Designing a minibinder against a Roseburia DUF4854 protein

The surface this binder covers runs across the target's N-terminal strands, the loops beside them and the adjoining helices, mixing hydrophobic side chains with exposed backbone. The target is a DUF4854 domain-containing protein from an unclassified Roseburia, and the sequence may be just one domain of it.

Target sequence: MEILSEKDTLIYKYTFDEQVITDDVDGDKVKASLEKSLAQQDATMQNVANSLTSYIDQDPIKVRVEYVDADGTTLCKKEYTSGN

Starting binder, 69 residues: SLSPREEKRARLEERFSMKVDEEKNKRRIEEFLRERGAKDISEMVRLLFSTFPFGSRIAIKNLVDLFLN

The two are predicted to dock like this:
């Protein structure tokens, strides 16, 4: 798991140590599970994005959450913009 | 001793593990805030630092539940 940044975006990048999607695994079910995990974080990550505008003179500011497999493949992601 | 189901859960939790370098993440949050002229950096670092374990815990739990059947 890494914190990264772009110009206006703070990134929470969650990388698995080992491949989750392999030939014998239903990748659609894995992605759906991770999308559920993103939905469960909505309120928390929206609050993070909104809180950042109290400390940084930049509006809008964004937070992005990414789930990434061990080989670098992005499995799913979601972005939260301040003010929403 | 653990039941067969508890052993399977433990193995799945290990399979879906994610590395965390807390000191590196803390420095990156500080850098992000300093580059943007943030005030009260220590308070914001604490808030941001407290939220990032949540995403790994939820993802691991949901994947374990999917595979545990």
């Amino acid at each position: 798991m890494e914190i990264l940044s772009e110009k206006d975006t703070l990134i929470y990048k969650y990388t698995f140590d080992e491949q989750v999607i392999t030939d014998d695994v239903d990748g659609d079910k894995v992605k759906a599970s991770l999308e559920k995990s993103l939905a469960q974080q909505d309120a928390t990550m929206q609050n993070v994005a909104n809180s950042l505008t109290s400390y940084i003179d930049q509006d809008p500011i964004k937070v992005r959450v990414e789930y990434v497999d061990a080989d670098g493949t992005t499995l799913c992601k979601k972005e939260y913009t301040s003010g929403n | 001793s653990l039941s067969p189901r508890e052993e399977k859960r433990a193995r799945l939790e290990e399979r879906f593990s994610m590395k965390v370098d807390e000191e590196k993440n803390k420095r990156r949050i500080e850098e992000f805030l300093r580059e943007r002229g943030a005030k009260d950096i220590s308070e914001m670092v604490r808030l941001l630092f407290s939220t990032f374990p949540f995403g790994s815990r939820i993802a691991i739990k949901n994947l374990v539940d999917l595979f545990l059947n």

All structures and binding changes here are computational predictions, not experimental observations. Each trial makes substitutions in the best design so far and is compared with it.

Q: Trial 1 makes A59G and L63Y in the binder's third helix. A59 rests on target Y67, and L63 on target F16, V30 and L34. What happens?

A: The variant is expected to be a much weaker binder and is dropped. It has no reliable pose to inspect. Tyrosine may crowd the hydrophobic site, or glycine may loosen the helix.

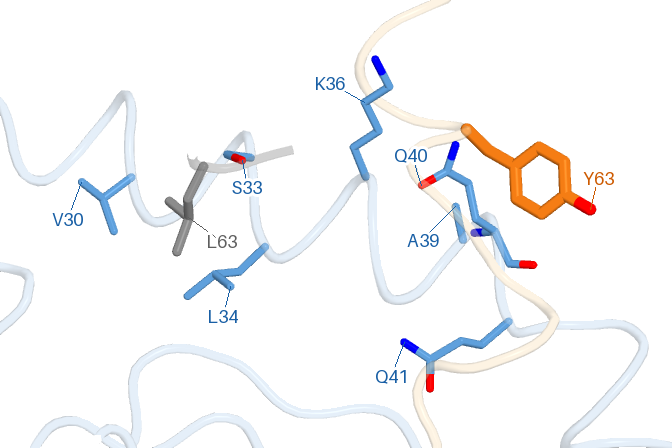
L63Y overlaid on the earlier pose near target V30, S33 and L34, with the old side chain gray, the new one orange and target residues blue. Only one of the repeated predictions is pictured each time, with dashes for its possible hydrogen bonds; a bond that most other predictions lack is treated as absent in the text.

Q: Trial 2 pairs K19N with G55Y. In a binder loop, K19 hydrogen-bonds through backbone with target M1 and D17, while the backbone of third-helix G55 bonds to target Y67. How does it fare?

A: It scores far below the starting design, which stays. The pose changes, and neither new residue holds a contact. A ring may not fit where glycine lets the helix approach so closely.

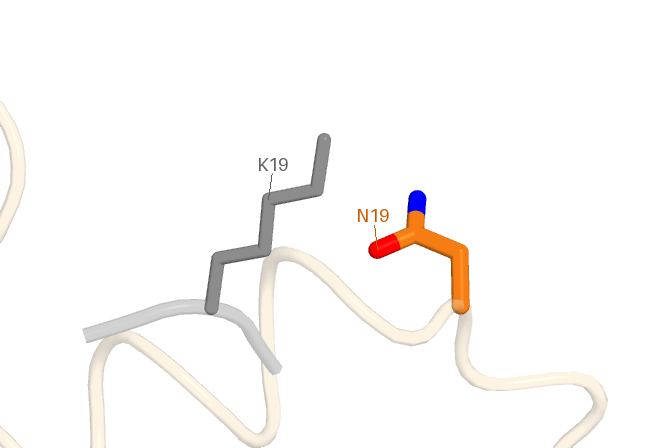
K19N, with the old binder overlaid on the new pose and no target residue in range.

Q: Trial 3 tries S17P and S56N. Loop residue S17 makes backbone and side-chain hydrogen bonds with target D17, and third-helix S56 lies against target Y14. What follows?

A: A much weaker binder is expected, so neither is kept. P17 retains the backbone bond but lacks serine's hydroxyl, and N56 only grazes target Y14. These modest losses do not fully explain so large a drop.

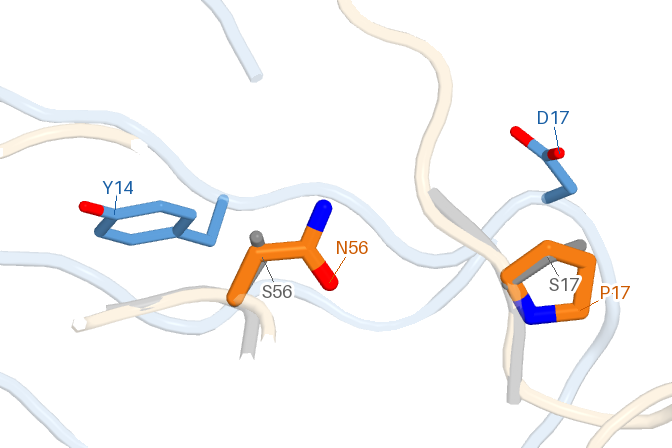
S17P and S56N with target Y14 and D17.

Q: Trial 4 combines D21R and L33M. Loop residue D21 brushes target M1, and L33 in the second helix leans on target I56. What is the effect?

A: The pair scores far below the starting design and is discarded. In an altered pose, R21 has no lasting contact and M33 meets target Y55. Either the charge reversal or the more flexible methionine could be responsible.

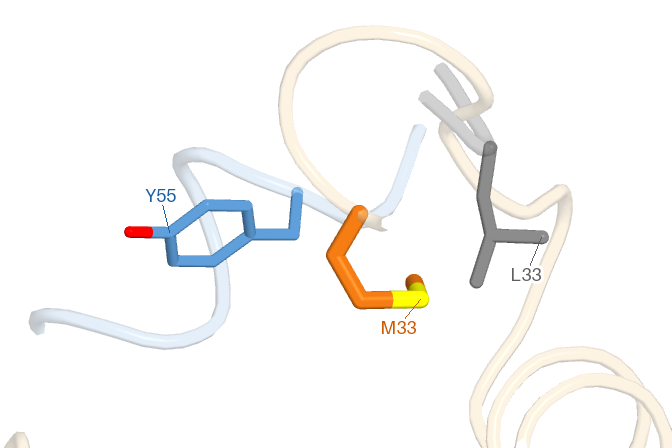
L33M near target Y55, with the old binder overlaid on the new pose.

Q: Trial 5 makes L33F and L66F. L33 touches target I56, and third-helix L66 touches target K29. How do the rings fare?

A: The variant scores about level, and the starting design stays. F33 reaches target L52, Y55 and I56, while F66 still meets target K29. Binder K39 and D40 lose their hold on target Y55, perhaps offsetting the added packing.

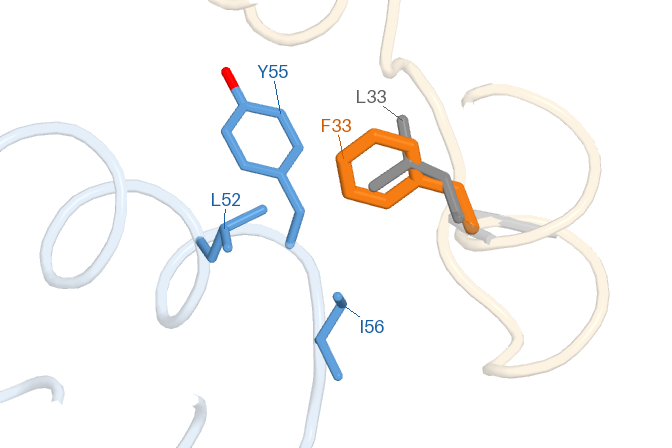
L33F with target L52, Y55 and I56.

Q: Trial 6 brings R28D and F52V. Second-helix R28 forms a salt bridge with target E2 and bonds to the backbone of target I3. Third-helix F52 lies against target M1 and Y12, and its backbone bonds to target Y14. What results?

A: Predicted binding is about unchanged, and the pair is not adopted. D28 loses the arginine's contacts, while V52 keeps those of the phenylalanine. The salt bridge seems dispensable, and a smaller hydrophobic residue appears adequate at 52.

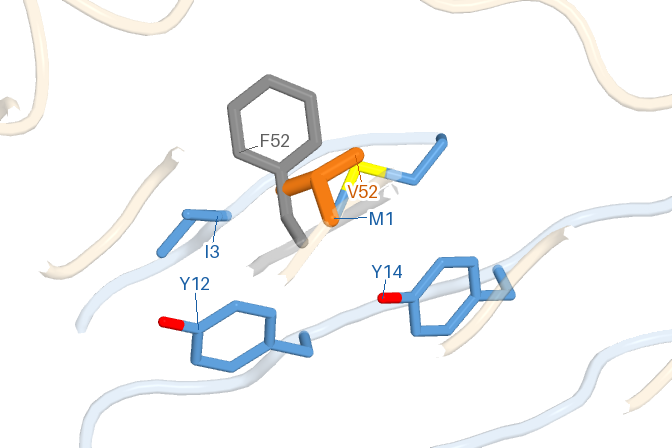
F52V with target M1, I3, Y12 and Y14.

Q: Trial 7 makes A38P and F52N. Loop residue A38 skims target Y55 and I56, and F52 contacts target M1, Y12 and Y14. How does this compare?

A: It scores below the starting design and is dropped. P38 remains marginal, and N52 keeps target M1 and Y14 but loses Y12. A polar amide may suit this patch less than valine does. Proline may also disturb its loop, since neighboring K39 loses its backbone bond to target Y55.

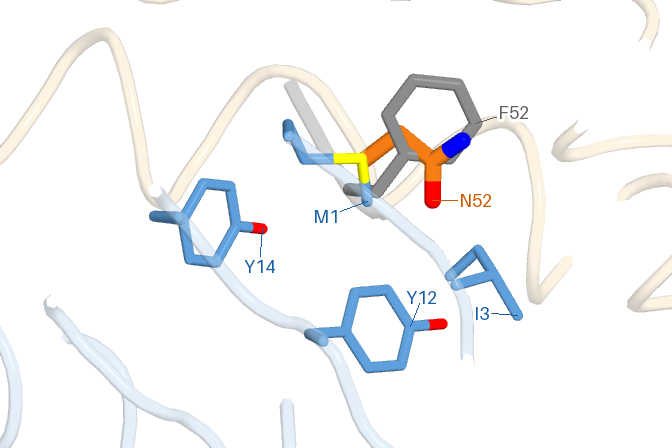
F52N with target M1, I3, Y12 and Y14.

Q: Trial 8 changes the third helix with S56F and I58N. S56 touches target Y14, and I58 lies along target S37 and Q40. What happens?

A: The variant is expected to be a weaker binder and is set aside. F56 still meets target Y14, and N58 trades packing for a hydrogen bond to target Q40. Binder S17 loses its bonds to target D17, possibly because the added bulk displaces that loop.

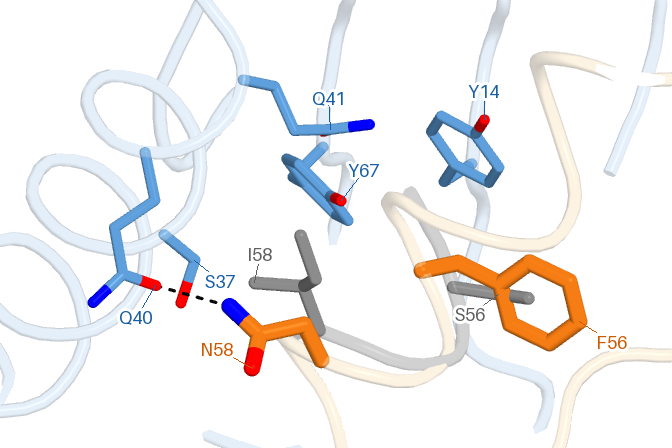
I58N and S56F with target Y14, S37, Q40, Q41 and Y67.

Q: Trial 9 tests R15K and S56A. First-helix R15 lightly touches the target loop around E18 to V25, and S56 sits against target Y14. What is the outcome?

A: It scores far below the starting design, which is retained. The pose shifts, leaving neither residue a stable contact. The original contacts do not explain why such mild substitutions cost so much.

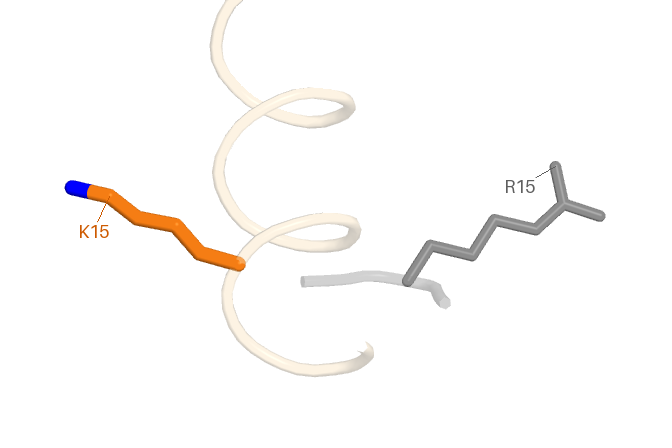
R15K, with the old binder overlaid on the new pose and no target residue in range.

Q: Trial 10 joins L33Y and L47I. L33 rests on target I56, while third-helix L47 hardly reaches target S51. How does the pair do?

A: A weaker binder is expected, and the pair is dropped. Y33 contacts target L52 and I56, and I47 meets target Y55, but binder E43 loses its hydrogen bond to that tyrosine. The added hydroxyl may be poorly accommodated, or β-branched isoleucine may suit the helix less.

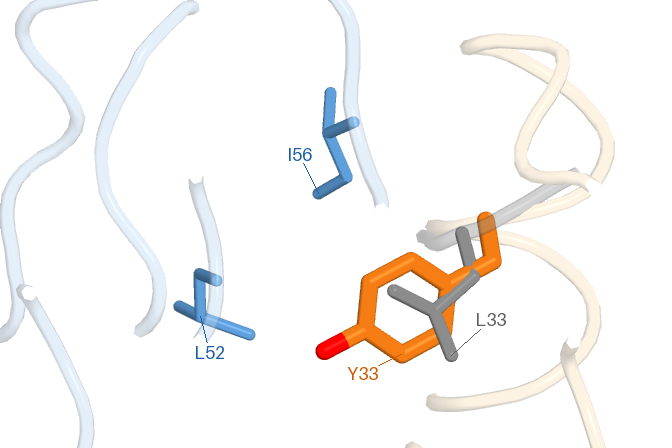
L33Y with target L52 and I56.

Q: Trial 11 makes G55A and L66M. The G55 backbone bonds to target Y67, and L66 leans on target K29. What follows?

A: The variant scores far below the starting design and is discarded. The pose changes and both contacts disappear. Together with trial 2, this suggests that position 55 lacks room even for a methyl group, though neither trial changes it alone.

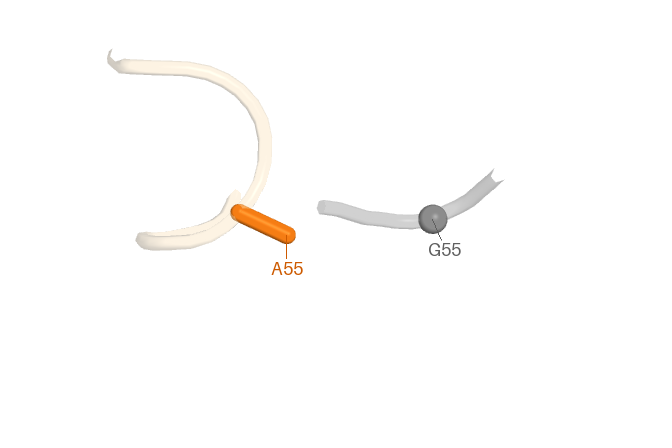
G55A, with the old binder overlaid on the new pose and no target residue in range.

Q: Trial 12 tries F16I and S17D. The binder's first-helix F16 nestles against the target's F16 and V20, and S17 hydrogen-bonds with target D17. What results?

A: This is expected to be a much weaker binder, so neither is kept. Both positions lose steady contact. The new aspartate may repel target D17, and isoleucine may not replace the ring's broad surface.

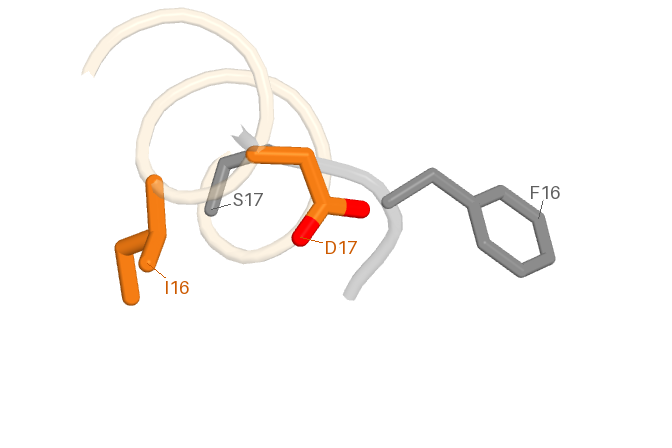
S17D and F16I, with the old binder overlaid on the new pose and no target residue in range.

Q: Trial 13 combines M18Q and A59I. Loop residue M18 spreads over target Y14, T15, F16 and Y67, and A59 also touches target Y67. How does it fare?

A: It scores far below the starting design and is dropped. The binder sits differently, with neither new residue engaged. Glutamine may be too polar for this aromatic cluster, or isoleucine too bulky.

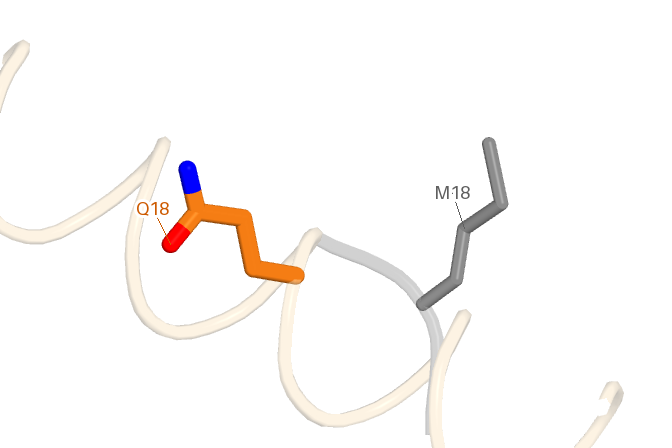
M18Q, with the old binder overlaid on the new pose and no target residue in range.

Q: Trial 14 makes L47F and T51W in the third helix. L47 grazes target S51, while T51 hydrogen-bonds to target Y12 and touches target T44 and V48. What happens?

A: The variant is expected to be a stronger binder and becomes the best design so far. F47 lies against target V48 and S51, and W51 covers target T44 and V48 without the hydrogen bond. Broader packing on this target helix probably outweighs that loss, though the rings' separate contributions are unknown.

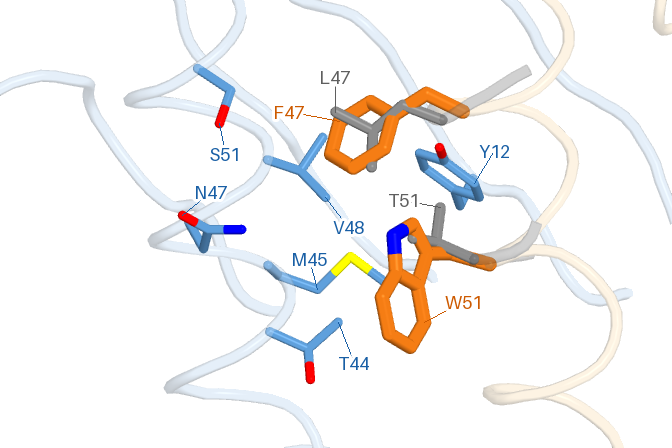
T51W and L47F with target Y12, T44, V48 and S51.

Q: Trial 15 adds R15T and F16Y. In the current design, R15 bonds to the backbone of target V20, and binder F16 rests on target F16 and V20. What is the effect?

A: It scores below the best design so far and is not kept. Y16 preserves the packing, but T15 only brushes target E18. Losing arginine's long reach to the backbone is a plausible cause, although tyrosine's hydroxyl could contribute.

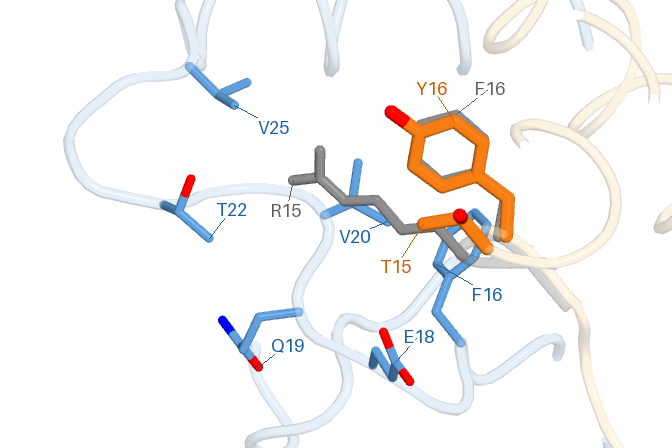
F16Y and R15T with target F16, E18 and V20.

Q: Trial 16 makes E23S and N25M in the second helix. E23 has no regular target contact, while N25 bonds to the backbone of target M1 and I3 and touches target E2. How does it compare?

A: It scores about even, so the trial 14 design stays. S23 remains unengaged, and M25 lies against target E2 and I3. Packing may compensate for the lost hydrogen bonds.

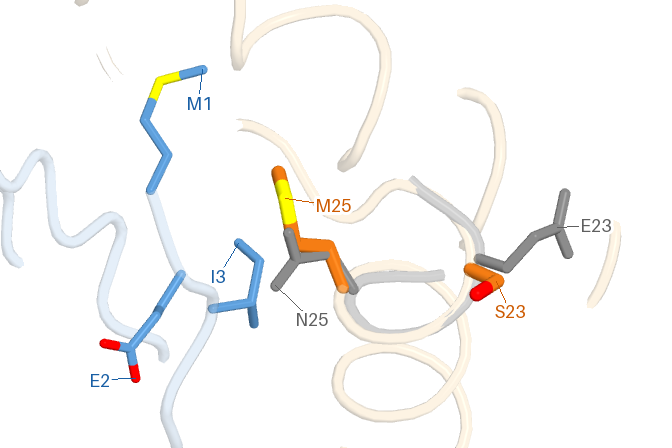
N25M and E23S with target M1, E2 and I3.

Q: Trial 17 pairs L48A and F49Y in the third helix. L48 presses on target L10 and L52, and its backbone bonds to target Y12. F49 skims target I3 and Y12. What results?

A: The variant scores above the best design so far and replaces it. A48 keeps only the backbone bond, and Y49 stays peripheral. Binder F32 now reaches target T9 and L52, so alanine may make room for closer packing, though the tyrosine could also play a part.

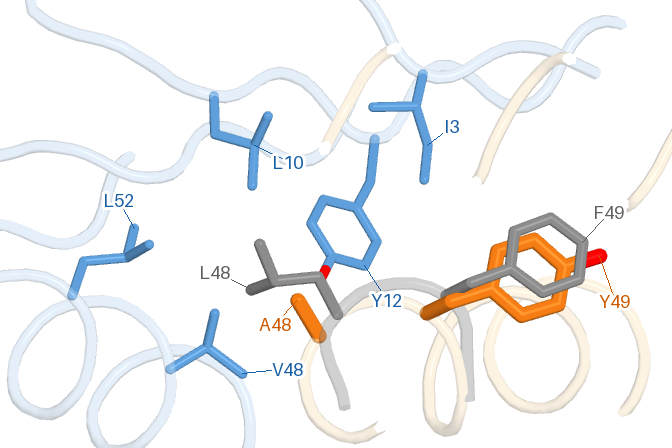
L48A and F49Y with target I3, L10, Y12, V48 and L52.

The best design overall is that of trial 17, carrying L47F, L48A, F49Y and T51W. It has a confidently modelled interface and is expected to be a stronger binder than the starting design.

Final sequence: SLSPREEKRARLEERFSMKVDEEKNKRRIEEFLRERGAKDISEMVRFAYSWFPFGSRIAIKNLVDLFLN

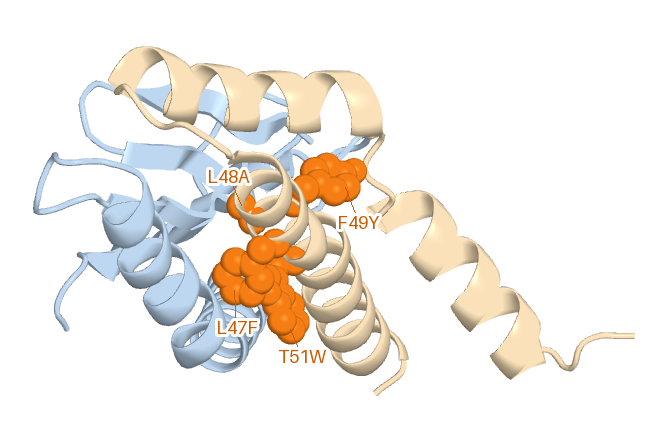
The final complex, with the target pale blue, the binder pale orange and side chains that differ from the start as orange spheres.

What this target wants is inferred from paired substitutions, so single positions remain uncertain. The predictions favor aromatic residues at binder 47 and 51 against target V48 and T44, along with alanine at 48 and tyrosine at 49. They favor keeping small residues at binder 55, 56 and 59 near target Y14 and Y67, particularly glycine at 55. Hydrophobic side chains at binder 16, 18, 32, 52 and 63 carry much of the modelled packing, while R15, S17 and K19 supply hydrogen bonds to target V20, D17 and M1. Binder 25 and 28 appear more forgiving. The predictions argue against polar replacements at binder 18, 52 and 58, an acid opposite target D17, and added bulk at binder 55, 59 or 63.